Notes on an Alba-like domain minibinder, swap by swap

The target is the DNA/RNA-binding protein Alba-like domain-containing protein from Yarrowia.

Target sequence: MTDTKQITNNSSIHDTVEQSHKQLLADHQVKLSATGKGCTKIITVVQLVKQLAGNKGDENGKTIFQYNRISSNDSGDKPAPQLDIVLSLAQVAELDTPEWTLQTELPVHPKKTKKSKKA

Starting binder, 90 residues: MNEEKEQILYDKLYTIIQIILQYAKRKKNKEQAAIAKQMLKEFKEDGGDSLEEIVKELIKLVEKEIDDEELEEFLEMLRELEAEIEKENQ

Here is the predicted structure of the unmutated complex.
Amino acid sequence: MTDTKQITNNSSIHDTVEQSHKQLLADHQVKLSATGKGCTKIITVVQLVKQLAGNKGDENGKTIFQYNRISSNDSGDKPAPQLDIVLSLAQVAELDTPEWTLQTELPVHPKKTKKSKKA
Amino acid sequence: MNEEKEQILYDKLYTIIQIILQYAKRKKNKEQAAIAKQMLKEFKEDGGDSLEEIVKELIKLVEKEIDDEELEEFLEMLRELEAEIEKENQ
């Protein structure tokens, strides 16, 4: 069992990515959370962890399961967004609820072309 | 833009759009939810809007609700992503 890593605006991206990647490999799961200004950083950290784990460009069969949840954090002076992200090497049945979105892979975005078909 | 970096930006943006959709549903903002849902659909389509256009549309969507302190933090997040996309387009 691992505690959720709290990411703030002052957190080191490099250190957090390194720690989270090691934990993902060791525990097959890593939980991250951020509030307020840390929300931008958690998204960057998560993407870099997935890049290190080889989510894209790896051999077939390697998938990182990303569960996202947004909520309100009322512990400060004002409500702030709270973003929780769980990265896992396997599906997590407990997170198969409407509160969480599941994201595995995205198709490669098509290269920019002249748009003549959208309507 | 480097193909690997482009994929990273697509993954980030997809995550952010999903988060905004869930936020809009929680706040019962039907218009915001409908726009975010359409953006997710178009994100996977060939010939859809560019990443830069999508992030600008999201910024406008969030700005309309500026009275909510939670949305101010999302706006900062989106502006940082917009800058990253512009840098990578060079």

Every structure and binding outcome below was computed from modelled complexes, not measured, so read each one as a prediction.

1. The first mutant paired I to V at position 19 with R to K at position 26, both on the binder's helix 1. In the starting design, I19 packed against the target's I43 and L83, while R26 rested on its S71. Predicted affinity class for the pair: unaltered, so the starting design remained the incumbent. V19 still packed on L83 but met I70 instead of I43, and K26 reached both I70 and S71. Both swaps kept the character of the side chain, greasy for greasy and positive for positive, which probably explains the small effect.

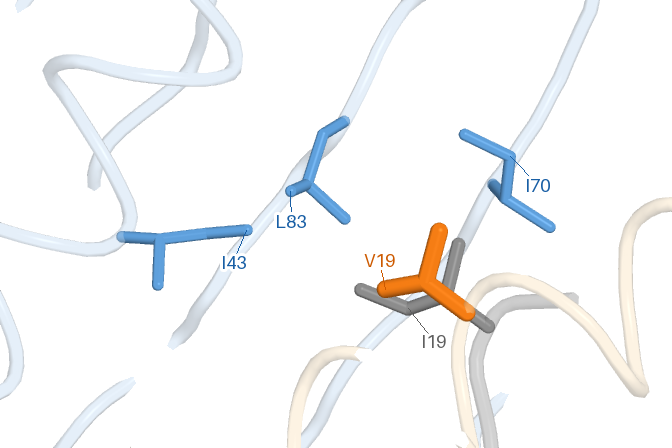
I to V at position 19, with the old side chain in gray, the new one in orange and the target's I43, I70 and L83 in blue. Dashes in these pictures mark polar contacts in a single prediction; the description keeps to bonds found in a majority of the models.

2. The next mutant took E to H at position 4, near the start of helix 1, and S to W at position 50, in a loop. E4 had only grazed the target's Q51, and S50 had no lasting contact. Introduced into this binder, the pair was predicted to be a neutral change for binding, and the incumbent stayed. H4 brushed Q51 and N55, and W50 skimmed S116 and K118. Binder residue Y23 lost its packing on I70. A large aromatic ring probably adds little where it finds so little surface to cover.

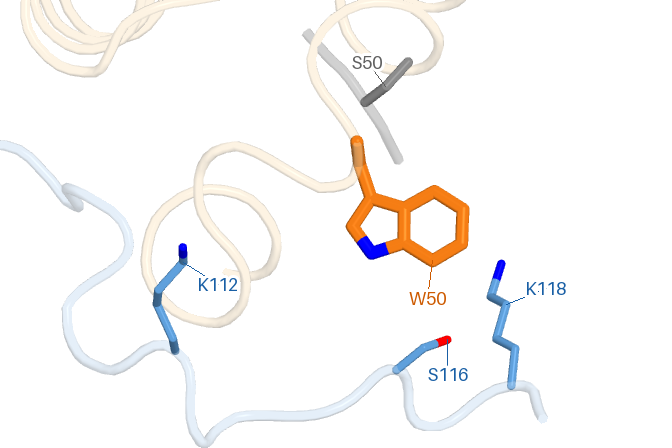
S to W at position 50, near the target's K112, S116 and K118.

3. This mutant changed two helix 4 residues: E to D at position 70 and M to Y at position 77. E70 hydrogen-bonded to the target's S72 and packed on P79, A80 and P81; M77 sat against T40 and I43. Against the incumbent, the pair was predicted to match it, and nothing was carried forward. The shorter D70 kept only faint contact with A80 and P81, while Y77 held T40 and I43 and added a hydrogen bond to T44. Losses at one position may have offset gains at the other.

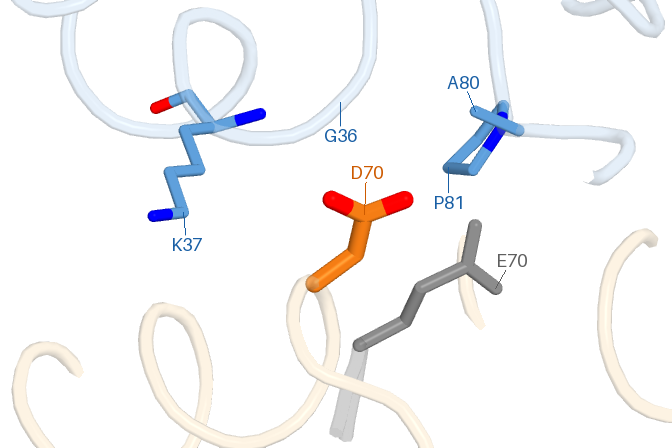
E to D at position 70, with the old binder laid onto the new pose, beside the target's G36, K37, A80 and P81.

4. Here D to N at position 11 was combined with R to K at position 26, both on helix 1. D11 formed a salt bridge with the target's K50, hydrogen-bonded to Q47 and Q103, and packed on Q47 and L106. R26 lay on S71. The modelled complex suggests that the pair, versus the incumbent, greatly tightens binding to the target. Both swaps were kept, making this the new incumbent. N11 gave up the salt bridge but still packed on Q47 and L106, and its side chain hydrogen-bonded to the backbone of P107. K26 bonded to the backbone of I70. Nearby, E6 gained a hydrogen bond to H109 and Y14 one to E105. A neutral amide may suit this spot better than a charge, but the swaps were not tested apart.

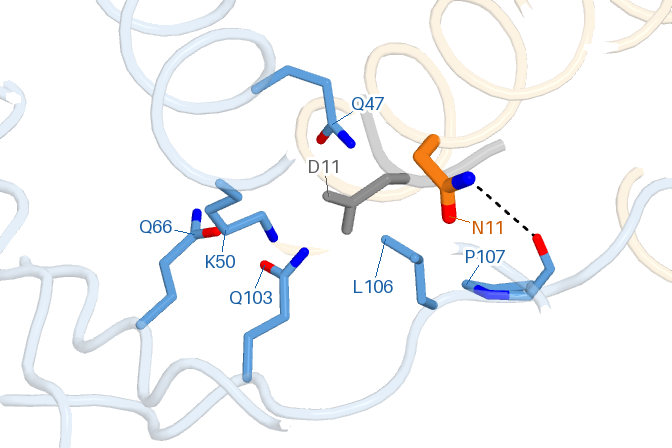
D to N at position 11, among the target's Q47, K50, Q66, Q103, L106 and P107.

5. Two more helix 1 swaps followed: K to I at position 12 and Q to D at position 22. K12 packed on the target's I43, T44 and Q47 and hydrogen-bonded to T44. Q22 packed on I70 and hydrogen-bonded to T101 and to the backbone of N68 and E99. Predicted affinity class for the pair: compromised, so the incumbent held. I12 kept the packing but lost the bond to T44, and D22 kept T101 but lost I70 and both backbone bonds. Fewer polar contacts are the likeliest cause, with no way to divide the blame.

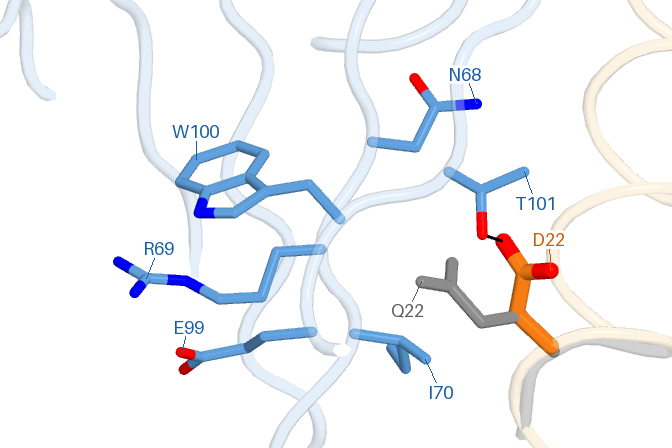
Q to D at position 22, near the target's N68, R69, I70, E99, W100 and T101.

6. This mutant replaced two aromatic residues: F to S at position 43 on helix 2, and F to M at position 74 on helix 4. F43 packed on the target's P107, and F74 on I70. Introduced into this binder, the pair was predicted to be a large setback for binding, and the incumbent stayed. S43 touched nothing steadily and M74 only grazed I70. N11 also lost L106 and its bond to the backbone of P107. The likely reason is the loss of two greasy aromatic contacts at once.

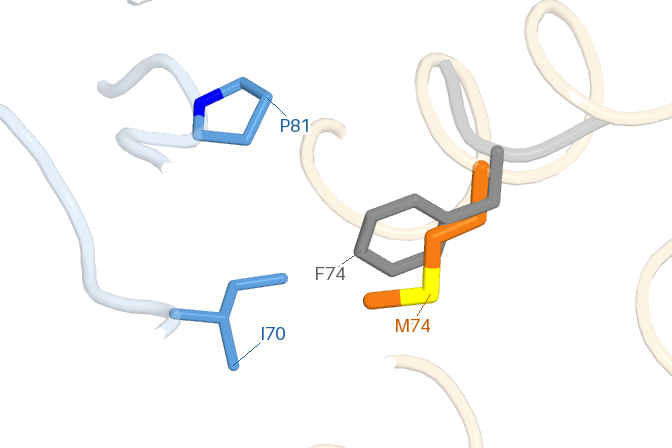
F to M at position 74, beside the target's I70 and P81.

7. On helix 1, E to D at position 4 was joined by Y to W at position 14. E4 barely met the target's Q51. Y14 packed on Q103, E105 and P107 and hydrogen-bonded to E105. Against the incumbent, the pair was predicted to underperform it, and neither swap was kept. D4 made no steady contact. W14 packed on Q103 and L106 and bonded to the backbone of T104, but the link to E105 was gone, and Y10 lost P107 and V108. Tryptophan has no hydroxyl, which may be why E105 was left without its partner.

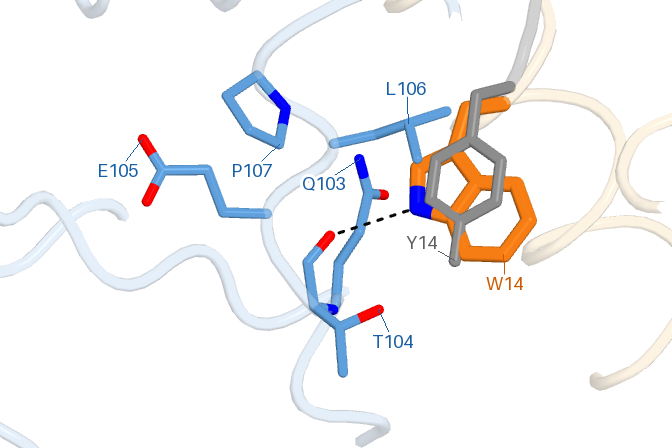
Y to W at position 14, among the target's Q103, T104, E105, L106 and P107.

8. The next pair was Y to T at position 14 on helix 1 and F to I at position 43 on helix 2. Y14 had the contacts with the target's Q103, E105 and P107 just described, and F43 packed on P107. The modelled complex suggests that the pair, versus the incumbent, loosens binding to the target, so the incumbent stood. The pose shifted. T14 kept only Q103, and I43 barely met L106 and P110. T15 did gain a hydrogen bond to Q66. Both new side chains are smaller and lack an aromatic ring, which probably left P107 poorly covered.

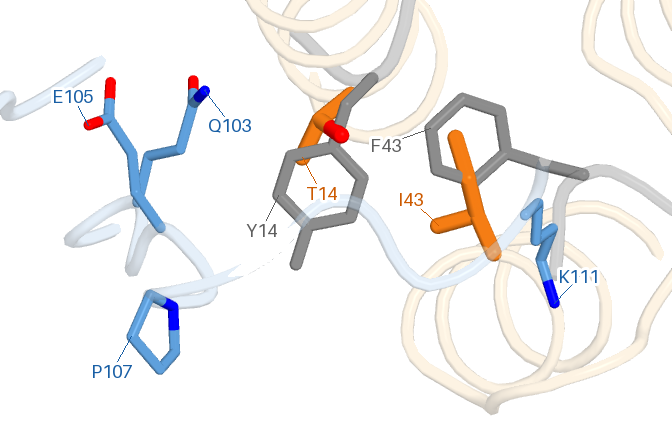
Y to T at position 14 and F to I at position 43, near the target's Q103, E105, P107 and K111.

9. E to P at position 6 and Y to W at position 14 both fell on helix 1. E6 packed on the target's H109 and hydrogen-bonded to it; Y14 held Q103, E105 and P107. Predicted affinity class for the pair: heavily compromised, and the incumbent remained. P6 made no steady contact. W14 bonded to the backbone of T104 and packed on L106, again without E105, and both N11 and F43 lost P107. Proline cannot supply the charged side chain that met H109, and it often disturbs helices, so it may have added to the damage.

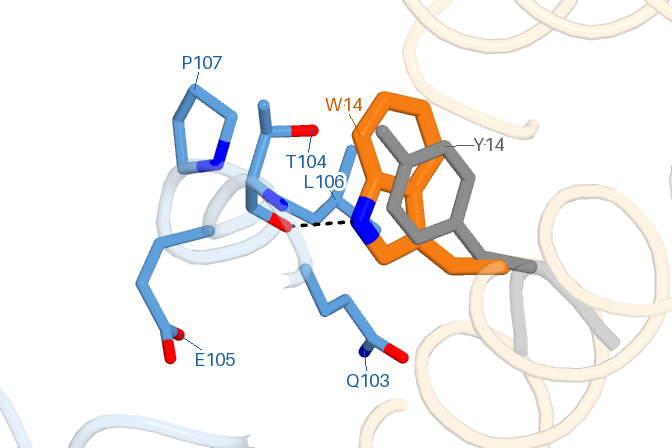
Y to W at position 14, in the company of the target's Q103, T104, E105, L106 and P107.

10. This mutant carried Y to F at position 10 and K to N at position 26, again on helix 1. Y10 packed on the target's P107, V108 and H109, and K26 hydrogen-bonded to the backbone of I70. Introduced into this binder, the pair was predicted to be a setback for binding, and the incumbent was unchanged. N26 kept its bond, but the pose shifted and F10 packed on P110 instead. The bonds from E6 to H109, from N11 to P107 and from Y14 to E105 all vanished. Losing the polar hydroxyl at position 10 may have mattered, though the contacts cannot settle it.

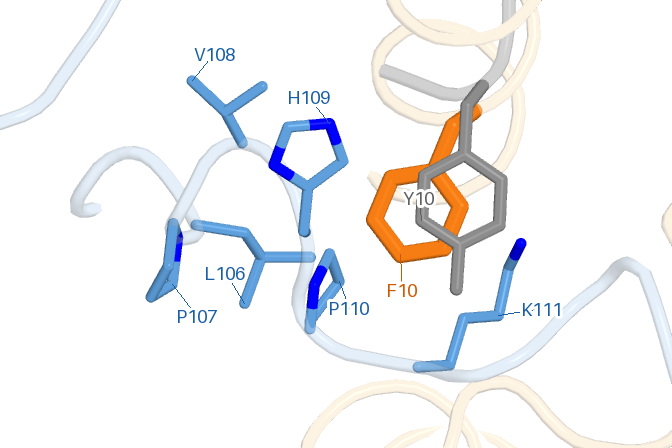
Y to F at position 10, facing the target's L106, P107, V108, H109, P110 and K111.

11. Next came K to I at position 44 on helix 2 and L to E at position 51 on helix 3. K44 barely reached the target's E105, and L51 just brushed H109. Against the incumbent, the pair was predicted to underperform it, and neither swap was carried forward. I44 touched nothing, and E51 still only brushed H109. E6 lost its bond to H109, and N11 its bond to the backbone of P107. Removing a positive charge near the acidic E105 is a plausible part of the cause.

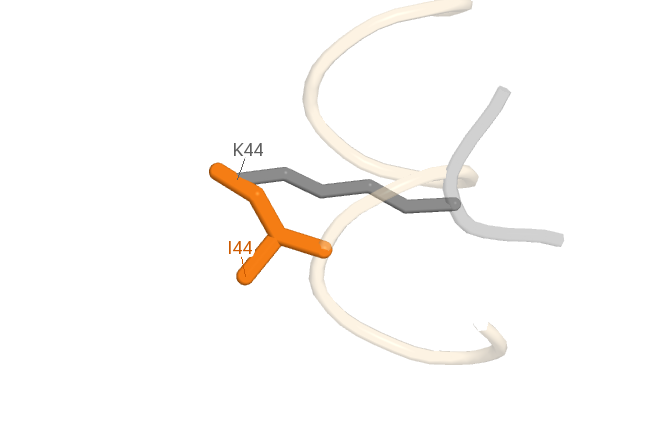
K to I at position 44, with the old binder laid onto the new pose and no target residue close enough to draw.

12. E to Y at position 3 on helix 1 was paired with E to D at position 73 on helix 4. E3 barely touched the target's K111. E73 packed on G36 and P81 and formed a salt bridge with K37. The modelled complex suggests that the pair, versus the incumbent, tightens binding to the target. Both swaps were kept, and this mutant became the incumbent. Y3 only skimmed V108, and D73 kept P81 but lost the salt bridge, while N11 gained packing on P107. These contacts do not really explain the gain, and neither swap can claim it alone.

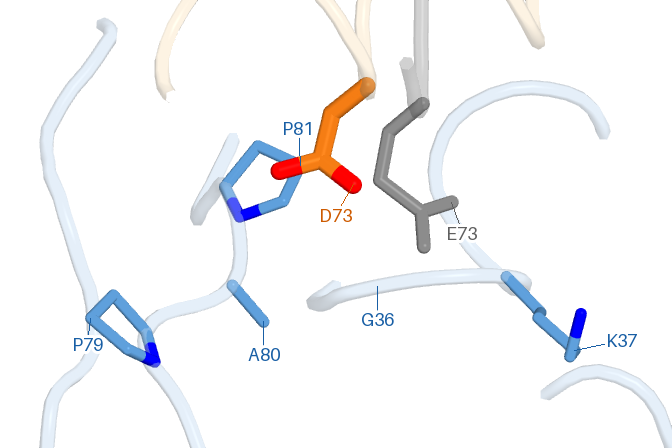
E to D at position 73, beside the target's G36, K37, P79, A80 and P81.

13. This mutant combined E to Q at position 6 on helix 1 with F to I at position 43 on helix 2. E6 packed on and hydrogen-bonded to the target's H109, and F43 packed on P107. Predicted affinity class for the pair: heavily compromised, so the incumbent stayed. Q6 still packed on H109 but lost the bond, and I43 made no steady contact. The pose shifted, and Q7 lost its bonds to the backbone of P107 and H109. Swapping a charged side chain for a neutral one probably weakened the hold on H109, while the lost ring left P107 exposed.

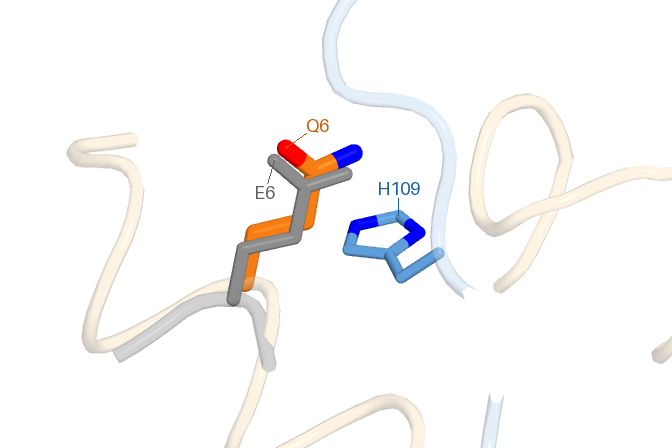
E to Q at position 6, next to the target's H109.

14. Two phenylalanines came in together: I to F at position 8 on helix 1 and M to F at position 77 on helix 4. I8 packed on the target's L48 and Q51, and M77 on C39. Introduced into this binder, the pair was predicted to be a large setback for binding, and the incumbent held. F8 actually touched more, namely T44, Q47, L48 and Q51, and F77 moved to T40. N11, however, lost its contacts with P107. Extra local packing evidently did not pay, and the contacts do not show why the drop was so large.

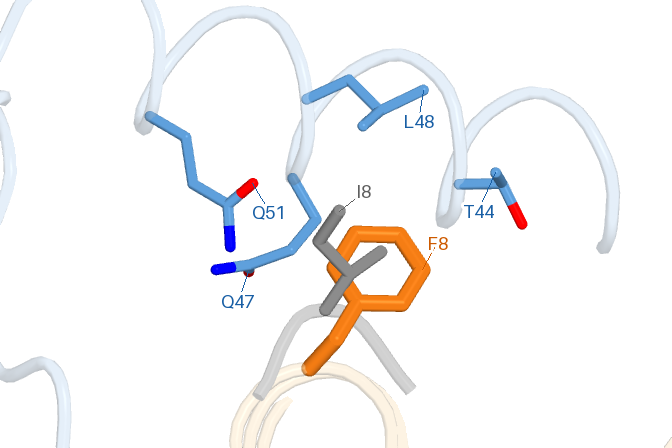
I to F at position 8, against the target's T44, Q47, L48 and Q51.

15. K to E at position 44 on helix 2 was tried with D to E at position 46 in the neighbouring loop. K44 now formed a salt bridge with the target's E105, and D46 had no steady contact. Against the incumbent, the pair was predicted to underperform it by a wide margin, and neither swap was kept. E44 touched nothing, and E46 barely met P110. N11 lost P107, and Y10 lost V108. Reversing the charge opposite E105 replaced attraction with likely repulsion.

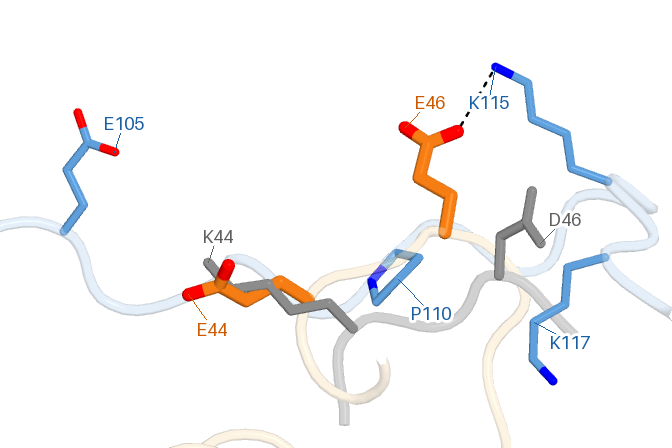
K to E at position 44 and D to E at position 46, near the target's E105, P110, K115 and K117.

16. On helix 4, M to R at position 77 joined E to M at position 80. M77 packed on the target's C39, and E80 hydrogen-bonded to T40. The modelled complex suggests that the pair, versus the incumbent, greatly loosens binding to the target, so the incumbent stood. R77 bonded to N9 and packed on K37 and T40, while M80 made no steady contact. The pose shifted, and E6 lost H109 altogether. Placing a positive arginine against the positive K37 is a likely penalty, added to the lost bond at T40.

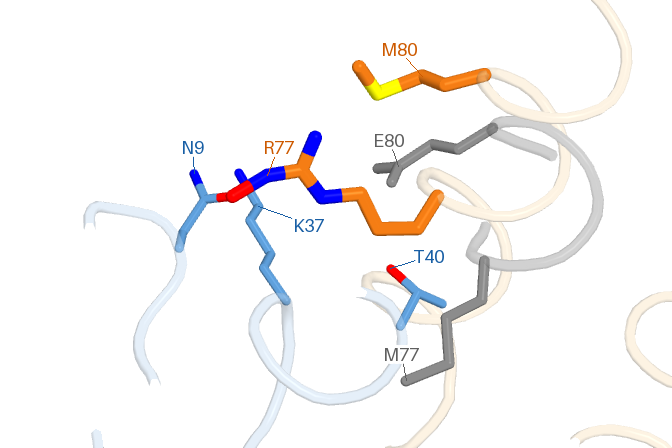
M to R at position 77 and E to M at position 80, with the old binder laid onto the new pose, near the target's N9, K37 and T40.

17. Q to S at position 7 and I to F at position 8 changed neighbours on helix 1. Q7 packed on the target's V108 and hydrogen-bonded to the backbone of P107 and H109; I8 packed on L48 and Q51. Predicted affinity class for the pair: compromised, with the incumbent unchanged. S7 made no steady contact, and F8 packed on Q47 and L48. N11 lost its packing on Q47. Serine is probably too short to replace what glutamine did here.

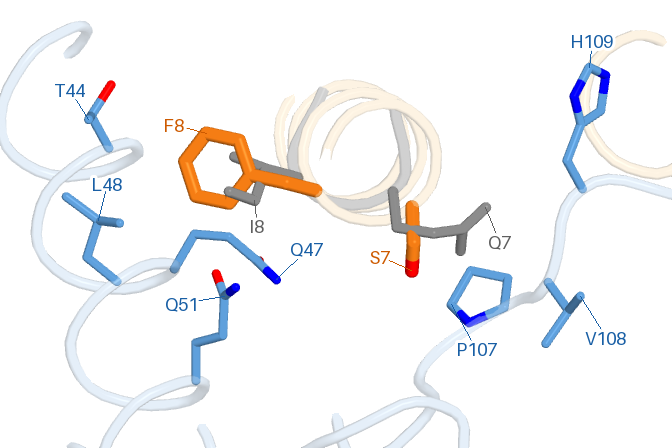
Q to S at position 7 and I to F at position 8, among the target's T44, Q47, L48, Q51, P107, V108 and H109.

18. This mutant put G to F at position 48, in a loop, alongside M to F at position 77 on helix 4. G48 barely touched the target's P110, K111 and K112, and M77 packed on C39. Introduced into this binder, the pair was predicted to be a large setback for binding, and the incumbent stayed. F48 made no steady contact, and F77 packed on T40 instead of C39. Q7 lost its bond to the backbone of P107, and I8 lost L48. A bulky ring in place of a flexible glycine may have disturbed the loop.

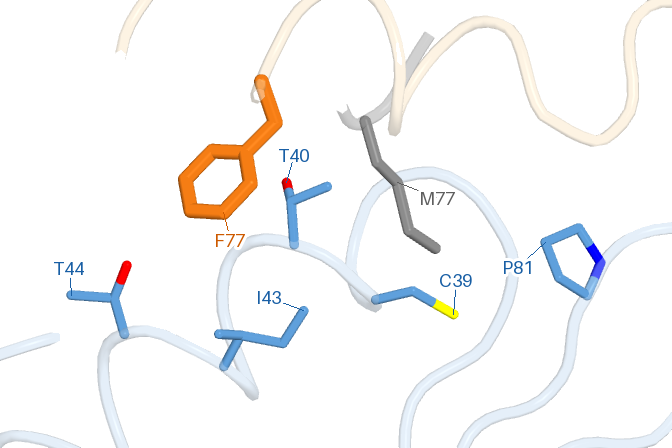
M to F at position 77, near the target's C39, T40, I43, T44 and P81.

The overall best was the mutant from trial 12, which carries D to N at 11, R to K at 26, E to Y at 3 and E to D at 73. It was predicted to bind far better than the starting design.

Final binder: MNYEKEQILYNKLYTIIQIILQYAKKKKNKEQAAIAKQMLKEFKEDGGDSLEEIVKELIKLVEKEIDDEELEDFLEMLRELEAEIEKENQ

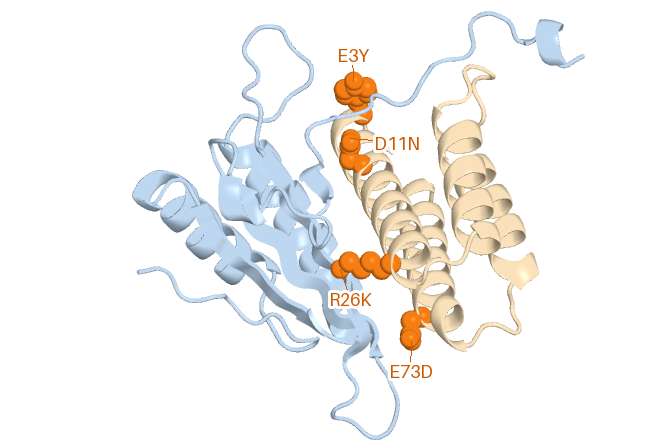
The whole final complex, with the target in pale blue, the binder in pale orange and the side chains that differ from the start as orange spheres.

What this target wants from a binder

The predictions favor a helix 1 that runs along the target's loop from E105 to P110 and also reaches I43, Q47 and I70. Near that loop, position 6 favors a glutamate for H109, since proline and glutamine both came with large losses. Position 7 favors a side chain long enough to reach the backbone of P107 and H109. Position 10 seems to favor tyrosine. Position 14 does too: tryptophan and threonine both lost the bond to E105. Position 11 favors a neutral asparagine over aspartate, though that gain arrived together with lysine at 26.

Further along the helix, the predictions lean toward a lysine at 12 and a glutamine at 22, which were tested only together. Position 19 tolerated a modest trim from isoleucine to valine.

On helix 2, position 43 favors an aromatic ring against P107, and position 44 a positive charge facing E105. On helix 4, position 74 probably favors phenylalanine against I70, and aspartate at 73 belonged to an improved pair. Position 77 is less clear: tyrosine was neutral in the starting design, while phenylalanine and arginine accompanied large losses later on.

What to avoid, on these predictions, is negative charge facing E105, positive charge crowding K37, and short side chains where a long one reaches the target's backbone. Extra bulk is no safe bet either, as phenylalanine at position 8 packed well yet came with a loss both times. Because every mutant carried two swaps, each of these lessons is a lead to test singly, not a settled rule.